The starting design was a 122-residue nanobody that sat against the N-terminal region and a nearby loop of a bacterial carboxymuconolactone decarboxylase-like domain-containing protein, using its framework as well as its CDRs. All the structures and binding outcomes here were computed, not measured.

Target sequence: MPDITSTERRAIGATIRKEVLGTSHTQRNADPHLFDAVFLEFTEDFCWGNIWSRPGLTRSTRSMLNLAMLASLGRWHEFEVHTRGAVNNGVTEEEIAEVLLQAGVYAGIPVAAEALRRAKAVVLELKAKANA

Starting nanobody: QVQLQESGGGLVQAGGSLRLSCAASGNTSNIYMSGWYRQAPGKEREFVASIMDSGSTFYADSVKGRFTISRDNAKNTVYLQMNSLKPEDTAVYYCAVRSTGPDSKYKIYYYWGQGTQVTVSS

Here is the predicted structure of the unmutated complex.
């Protein structure tokens, strides 16, 4: 029996990516540039289809891990994308605060300061949209 | 430790419908994903559709809009409703499940059924 193919992992990954990050972020172009296409193929297969599909951690836990890692690496665009994803995935503001405090202890207080500021901006933006 | 039995295959005219069933027995409580795969003579086995324990469903592009996967948890059974069948859908259809171990989600186990023939005549 062949192992699960890249075709299946990509189908699973495309769906999980939309479910975690939200439909507006994940809208696909009908005719993507090569760089976008190769990156999407790579991440839908190896990230979303292979890792996010595993039952060992919940999606909310995986989102919280990403917040800590992205903040600690200074990857602020991706941090904001995954903050929106975390809220979409059911991570609470209290849980976000706990994650970023944890990251601050191990990666440096300035990491927590920047991450909390950016997460606050995202959360307030999402609340404003929900009330509009 | 999971046994799968497919049923519902057969001969059908193009444009027709069939519903495949995959009944799981044994240690089924840790199944987190179930799916359908197919293999035509001389071709590689290909993904058709799958469903997670969360209810999320996934489809190959070739079957989207025509096939629907669903699950009945009370019967431990996964279904594939196949509508608007085409001759190119002719294949042996296999059910497969992914399961974790009894006390650990680290180990992933794959179980496969024996397959059921679907033949679509023009």
């Amino acid at each position: 029996m062949p192992d699960i193919t890249s075709t299946e992992r990509r189908a699973i990954g495309a769906t999980i990516r939309k479910e975690v990050l939200g439909t507006s972020h994940t809208q696909r172009n009908a005719d993507p540039h090569l760089f976008d296409a190769v990156f999407l193929e790579f991440t839908e297969d190896f990230c979303w289809g292979n890792i996010w599909s595993r039952p060992g951690l919940t999606r909310s836990t995986r989102s919280m891990l990403n917040l800590a890692m992205l903040a600690s690496l200074g990857r602020w665009h991706e941090f904001e994308v995954h903050t929106r994803g975390a809220v979409n995935n059911g991570v609470t503001e209290e849980e976000i605060a706990e994650v970023l405090l944890q990251a601050g202890v191990y990666a440096g207080i300035p990491v927590a300061a920047e991450a909390l500021r950016r997460a606050k901006a995202v959360v307030l933006e999402l609340k404003a949209k929900a009330n509009a | 430790q999971v046994q799968l039995q497919e049923s519902g295959g057969g001969l059908v005219q193009a444009g027709g419908s069939l519903r495949l069933s995959c009944a799981a027995s044994g240690n089924t409580s840790n199944i987190y994903m179930s799916g359908w795969y197919r293999q035509a003579p001389g071709k590689e086995r290909e993904f058709v559709a799958s469903i997670m324990d969360s209810g999320s469903t996934f489809y190959a592009d070739s079957v989207k809009g025509r096939f629907t996967i669903s699950r009945d948890n009370a019967k431990n059974t996964v279904y594939l409703q196949m509508n608007s069948l085409k001759p190119e859908d002719t294949a042996v259809y296999y059910c497969a499940v992914r399961s974790t171990g009894p006390d650990s989600k680290y180990k992933i186990y794959y179980y496969w059924g024996q397959g059921t023939q679907v033949t679509v005549s023009s």

Residues are numbered sequentially along each chain, without an antibody numbering scheme. The target presented a helix running through Glu8, Ala11, Ile12, Thr15, Ile16 and Glu19. The nanobody covered it with Tyr37 and Phe47 from the framework, Met33 from CDR1, and Ser56 and Phe58 from CDR2, while Arg98 of CDR3 formed a salt bridge with the target's Glu8.

On one side, the target's N-terminal tail, from Met1 to Ile4, lay against the nanobody's Arg45, Arg98, Tyr110 and Trp112. On the other, the target loop carrying Arg54 and Pro55 met the nanobody's Tyr32, Thr100, Lys105 and Tyr106. Each variant was built on the baseline, meaning the best design up to that point, and compared with it.

What the R98K variant did to predicted binding, relative to the baseline, was reduce it. Arg98 in CDR3 had rested against the target's Ile4 as well as pairing with Glu8, and with lysine there the complex could no longer be modelled with confidence. Lysine keeps the positive charge, but it is shorter and lacks the flat guanidinium group that offers hydrogen bonds in several directions. Charge alone was apparently not enough at this position.

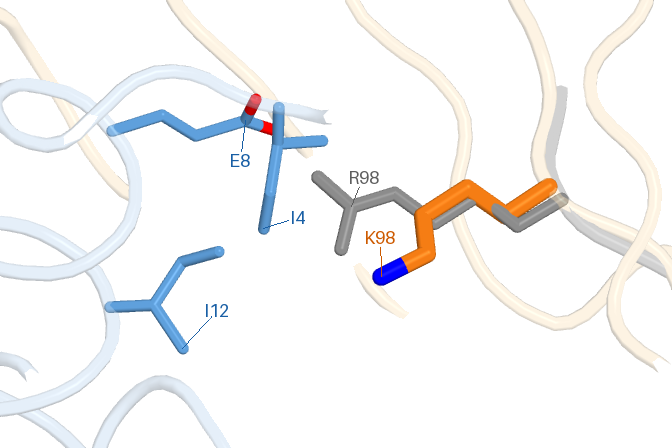
R98K beside the target's Ile4, Glu8 and Ile12, with the old side chain in gray, the new one in orange and target residues in blue. Throughout, dashed lines are the polar contacts of just the one model drawn; only those that persist from model to model count as bonds in the text.

I108W was flagged as probably much looser than the baseline in the prediction. Ile108, also in CDR3, had only grazed the target's Arg54 and Pro55, and the tryptophan variant gave no reliable placement on the target. A light contact need not mean there is room to fill. The indole may have crowded the target loop or changed the shape of CDR3, though the old contacts cannot distinguish the two.

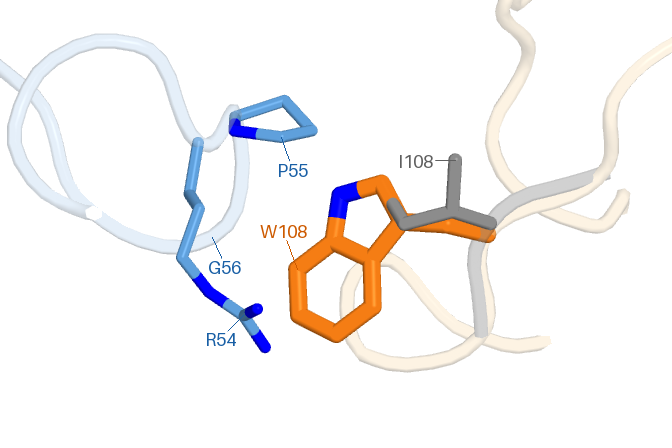
I108W with the target's Arg54, Pro55 and Gly56.

The computed binding call for F58L was a large loss. Phe58 in CDR2 had spread its ring across Ala11, Ile12, Thr15 and Ile16, a mostly nonpolar patch on the target helix. With leucine, the binding mode became uncertain. Since both side chains are hydrophobic, the difference may have lain in shape, with a branched side chain fitting poorly where a flat ring had been.

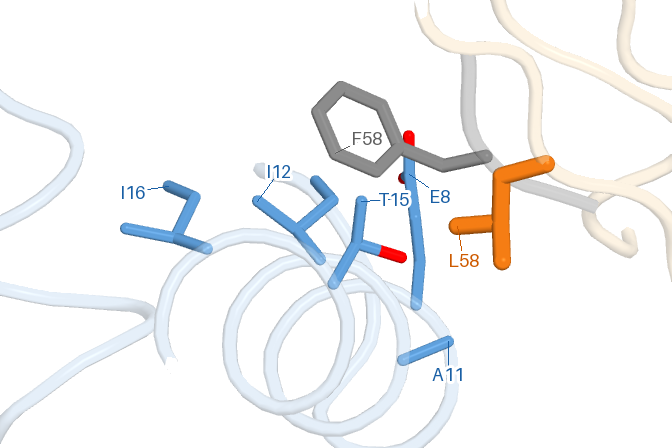
F58L with the target's Glu8, Ala11, Ile12, Thr15 and Ile16.

The S56Y variant sharply reduced predicted binding. The nanobody's Ser56, in CDR2, had made a hydrogen bond to the target's Glu19, and no dependable arrangement emerged once it was replaced. Tyrosine also has a hydroxyl, but carries it at the far end of a rigid ring. It probably could not reach the same carboxylate without pushing CDR2 away.

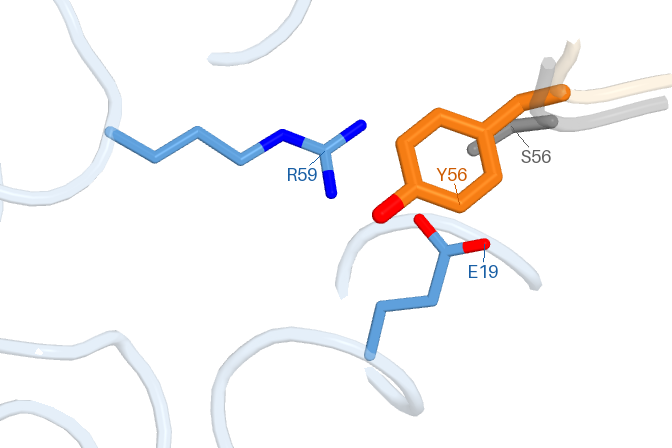
S56Y with the target's Glu19 and Arg59.

Y32R came out of the prediction as probably far looser than the baseline. Tyr32 in CDR1 had lain against the target's Pro55, a familiar pairing in which the proline ring sits on an aromatic face. The arginine variant could not be placed with any certainty. It gave up that face and brought a positive charge toward a loop that already carried Arg54, and either change could have contributed.

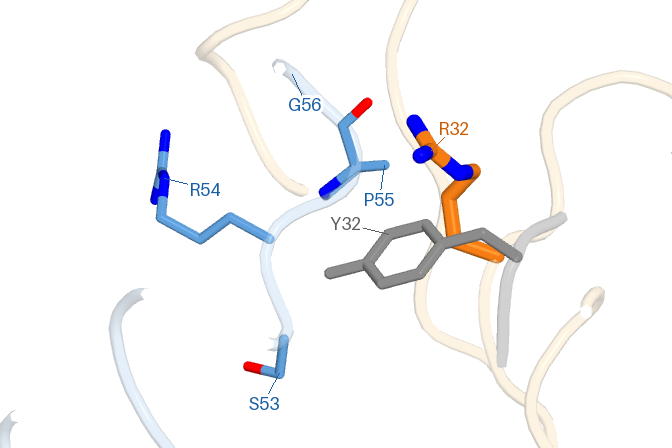
Y32R, laid onto the earlier design's pose, with the target's Ser53, Arg54, Pro55 and Gly56.

For M33W, the predicted result was a large loss of binding. Met33 in CDR1 had been in contact with Ile12 on the target helix, whereas tryptophan left the nanobody without a convincing position. Methionine is slender and can bend around a branched neighbour such as isoleucine. The rigid indole was presumably too bulky to do the same.

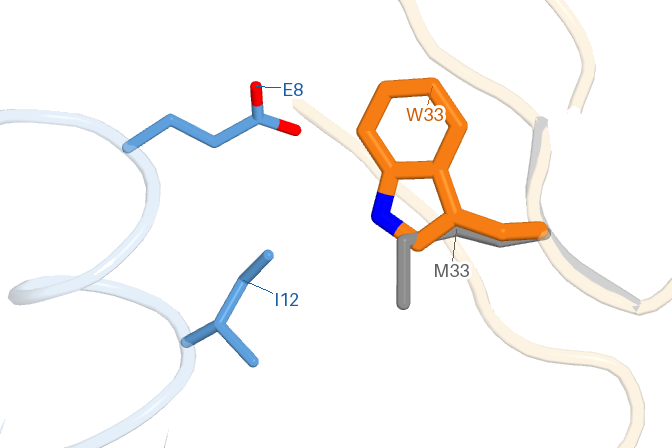
M33W, laid onto the earlier design's pose, with the target's Glu8 and Ile12.

What F58Y did to modelled binding was weaken it greatly. The ring that had covered the target's Ala11, Ile12, Thr15 and Ile16 was still present, yet the complex no longer settled into a trustworthy structure. The only addition was a hydroxyl, which lengthens the side chain and is costly to bury without a partner. The site may have had no room for it, or nothing for it to bond to.

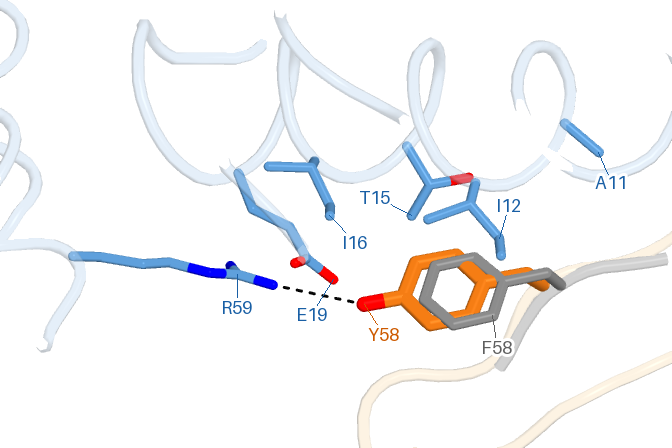
F58Y with the target's Ala11, Ile12, Thr15, Ile16, Glu19 and Arg59.

T57N was flagged as probably indistinguishable from the baseline in predicted binding. Thr57 in CDR2 had only brushed the target's Thr15, and asparagine did the same. Exchanging one small polar side chain for another at the margin of the interface seemed to matter little, and the baseline kept its threonine.

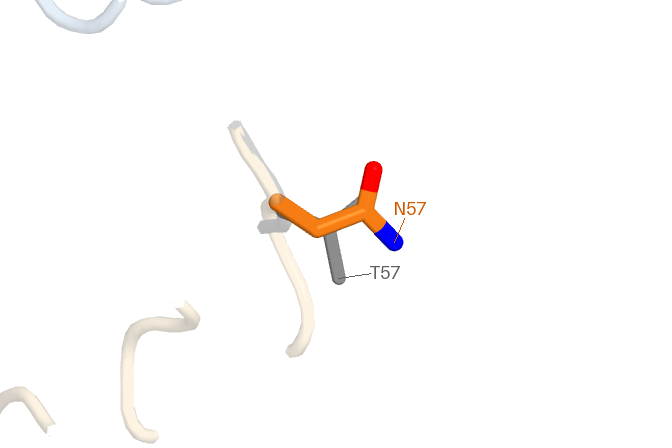
T57N, with no target residue close enough to be drawn.

The computed binding call for S54T was a gain. The nanobody's Ser54, in CDR2, had made no consistent contact with the target, while threonine came into light contact with Arg59. The mutation kept the hydroxyl and added a methyl group, which may have supplied a little surface or steadied the loop. So faint a contact explains the gain only in part. S54T was carried forward into the baseline.

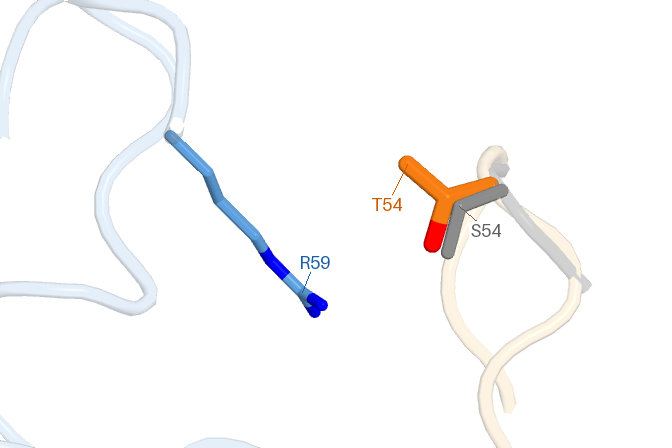
S54T with the target's Arg59.

F58Y, now made on the baseline containing Thr54, again cut predicted binding severely. As before, phenylalanine's contacts with the target's Ala11, Ile12, Thr15 and Ile16 gave way to a complex that could not be modelled reliably. The nearby threonine had apparently done nothing to accommodate the extra hydroxyl.

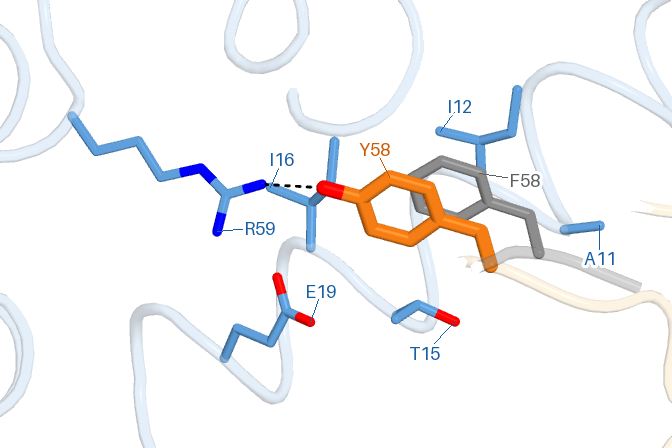
F58Y on the Thr54 background, with the target's Ala11, Ile12, Thr15, Ile16, Glu19 and Arg59.

F58A was predicted to be tighter than the baseline. Alanine kept the contacts with the target's Ala11 and Ile12 and gave up those with Thr15 and Ile16, while the neighbouring nanobody residue, Thr57, gained a backbone hydrogen bond to Thr15. Removing the ring may have let CDR2 settle closer to the helix.

That reading would also fit the other substitutions here. Leucine and tyrosine could both have been too large to allow the closer approach while failing to reproduce phenylalanine's fit, although leucine was tested only before S54T. F58A joined S54T in the baseline.

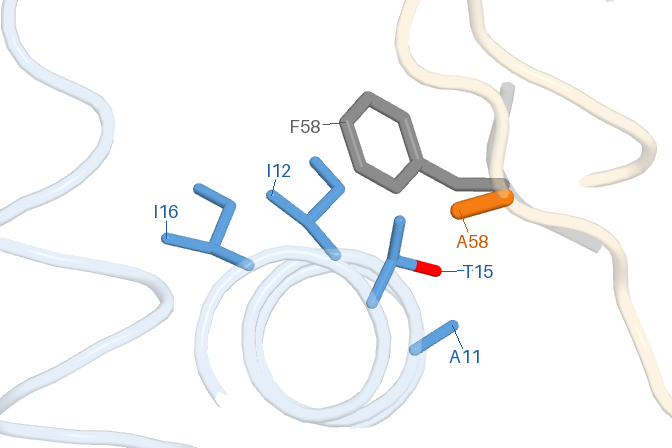
F58A with the target's Ala11, Ile12, Thr15 and Ile16.

The predicted call for R98N was a large loss. The salt bridge from the nanobody's Arg98 to the target's Glu8 disappeared, and the contact with Ile4 dwindled to a graze. Asparagine has neither the charge for the first nor the long aliphatic stem for the second. Taken with the lysine variant, this suggested that both arginine's reach and its charged head group mattered.

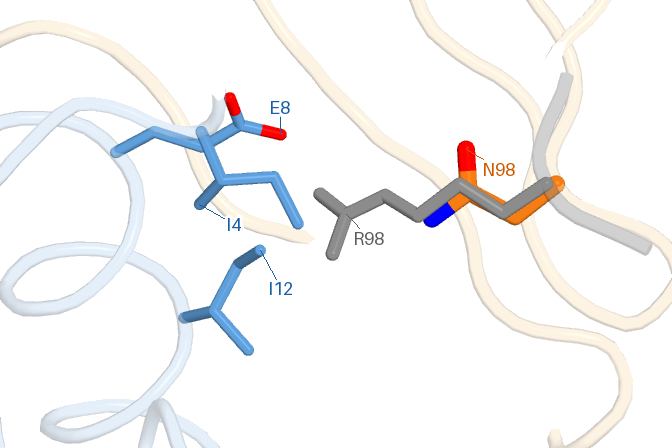
R98N with the target's Ile4, Glu8 and Ile12.

The Y32L variant lowered predicted binding by a wide margin. In place of tyrosine's contact with the target's Pro55, there was no well-defined complex to inspect. Leucine is uncharged, so the earlier arginine result was unlikely to have been only a matter of repulsion. Both mutations removed the aromatic ring, and that seems the simplest common cause.

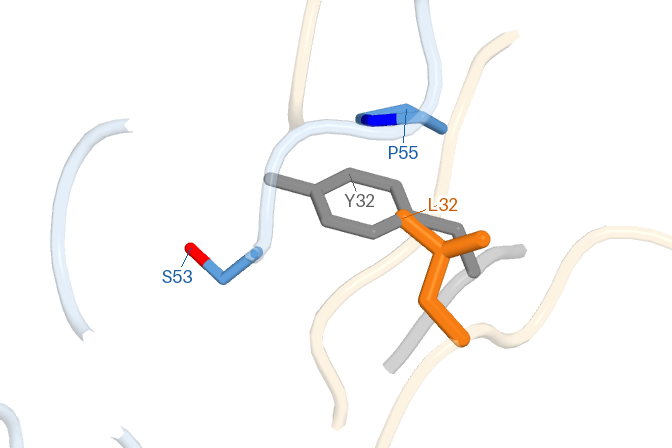
Y32L with the target's Ser53 and Pro55.

T57I was flagged as probably tighter than the baseline in the prediction. The backbone hydrogen bond from the nanobody's position 57 to the target's Thr15 persisted with isoleucine. The new contacts appeared further along CDR2, where Thr54 now hydrogen-bonded to the target's Arg59 and lay firmly against it.

The benefit therefore looked indirect. Isoleucine is β-branched like threonine but larger and nonpolar, and it may have held the loop in a more favorable shape. The polar asparagine had made no difference here, albeit on an earlier baseline. T57I was kept alongside S54T and F58A.

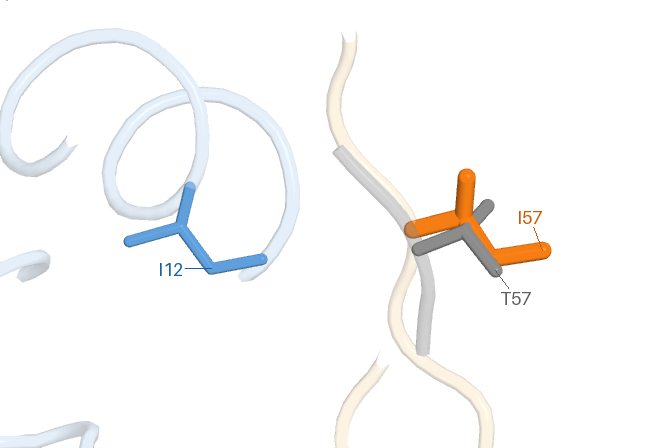
T57I with the target's Ile12.

The computed binding call for K107E was a loss. Neither lysine nor glutamate at this CDR3 position made a lasting contact with the target. Even so, the nanobody's Tyr106 lost its backbone hydrogen bond to the target's Arg54, and Thr54 no longer lay against Arg59. Reversing the charge may have disturbed CDR3 and shifted the whole nanobody, but the contacts do not reveal how. Lys107 was retained.

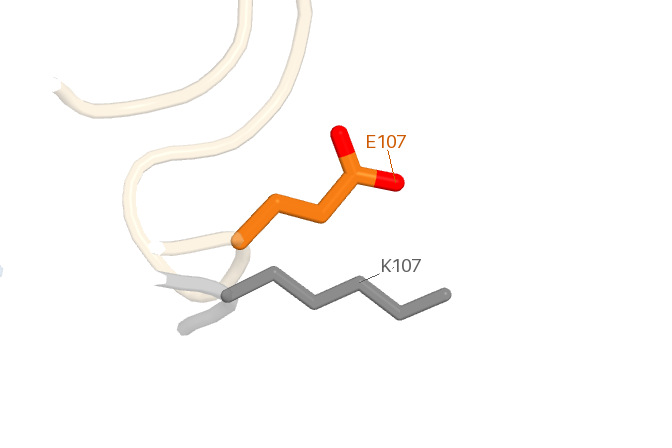
K107E, with no target residue close enough to be drawn.

The best design overall was S54T+T57I+F58A, with all its mutations in CDR2. It was predicted to bind far better than the starting nanobody, and its interface was modelled with confidence.

Final nanobody: QVQLQESGGGLVQAGGSLRLSCAASGNTSNIYMSGWYRQAPGKEREFVASIMDTGSIAYADSVKGRFTISRDNAKNTVYLQMNSLKPEDTAVYYCAVRSTGPDSKYKIYYYWGQGTQVTVSS

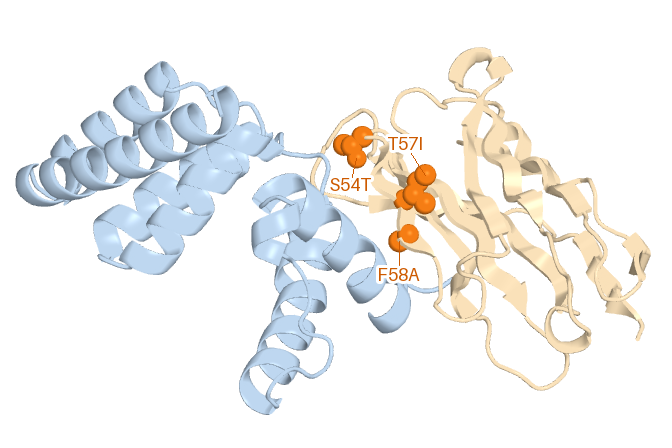
The whole final complex, with the target in pale blue, the nanobody in pale orange and the side chains that differ from the start as orange spheres.

In the final model, CDR2 was more widely engaged. Met52 lay against the target's Ile12, Ile16 and Ser53, and Ser56 hydrogen-bonded to Arg59 as well as Glu19. Arg98 still rested on the target's Ile4, but its salt bridge to Glu8 was no longer evident, so that ion pair may not have been the whole of its value.

Against this target, the predictions favored a close-fitting CDR2: alanine at 58 over the target's Ala11 and Ile12, isoleucine at 57 with its backbone bonded to Thr15, and small hydroxyl side chains at 54 and 56 facing Arg59 and Glu19. They also favored keeping aromatic Tyr32 on the target's Pro55, flexible Met33 on Ile12, and Arg98 beside Ile4 and Glu8. The framework's Tyr37 and Phe47 on the helix, and Arg45, Tyr110 and Trp112 on the tail, stayed in contact but were never varied.

The changes they disfavored on the nanobody were large aromatics at 33, 56 and 108, leucine or tyrosine at 58, loss of the ring at 32, shorter side chains at 98 and a negative charge at 107. On the whole, they preferred modest side chains that appeared to let CDR2 approach the helix over added bulk.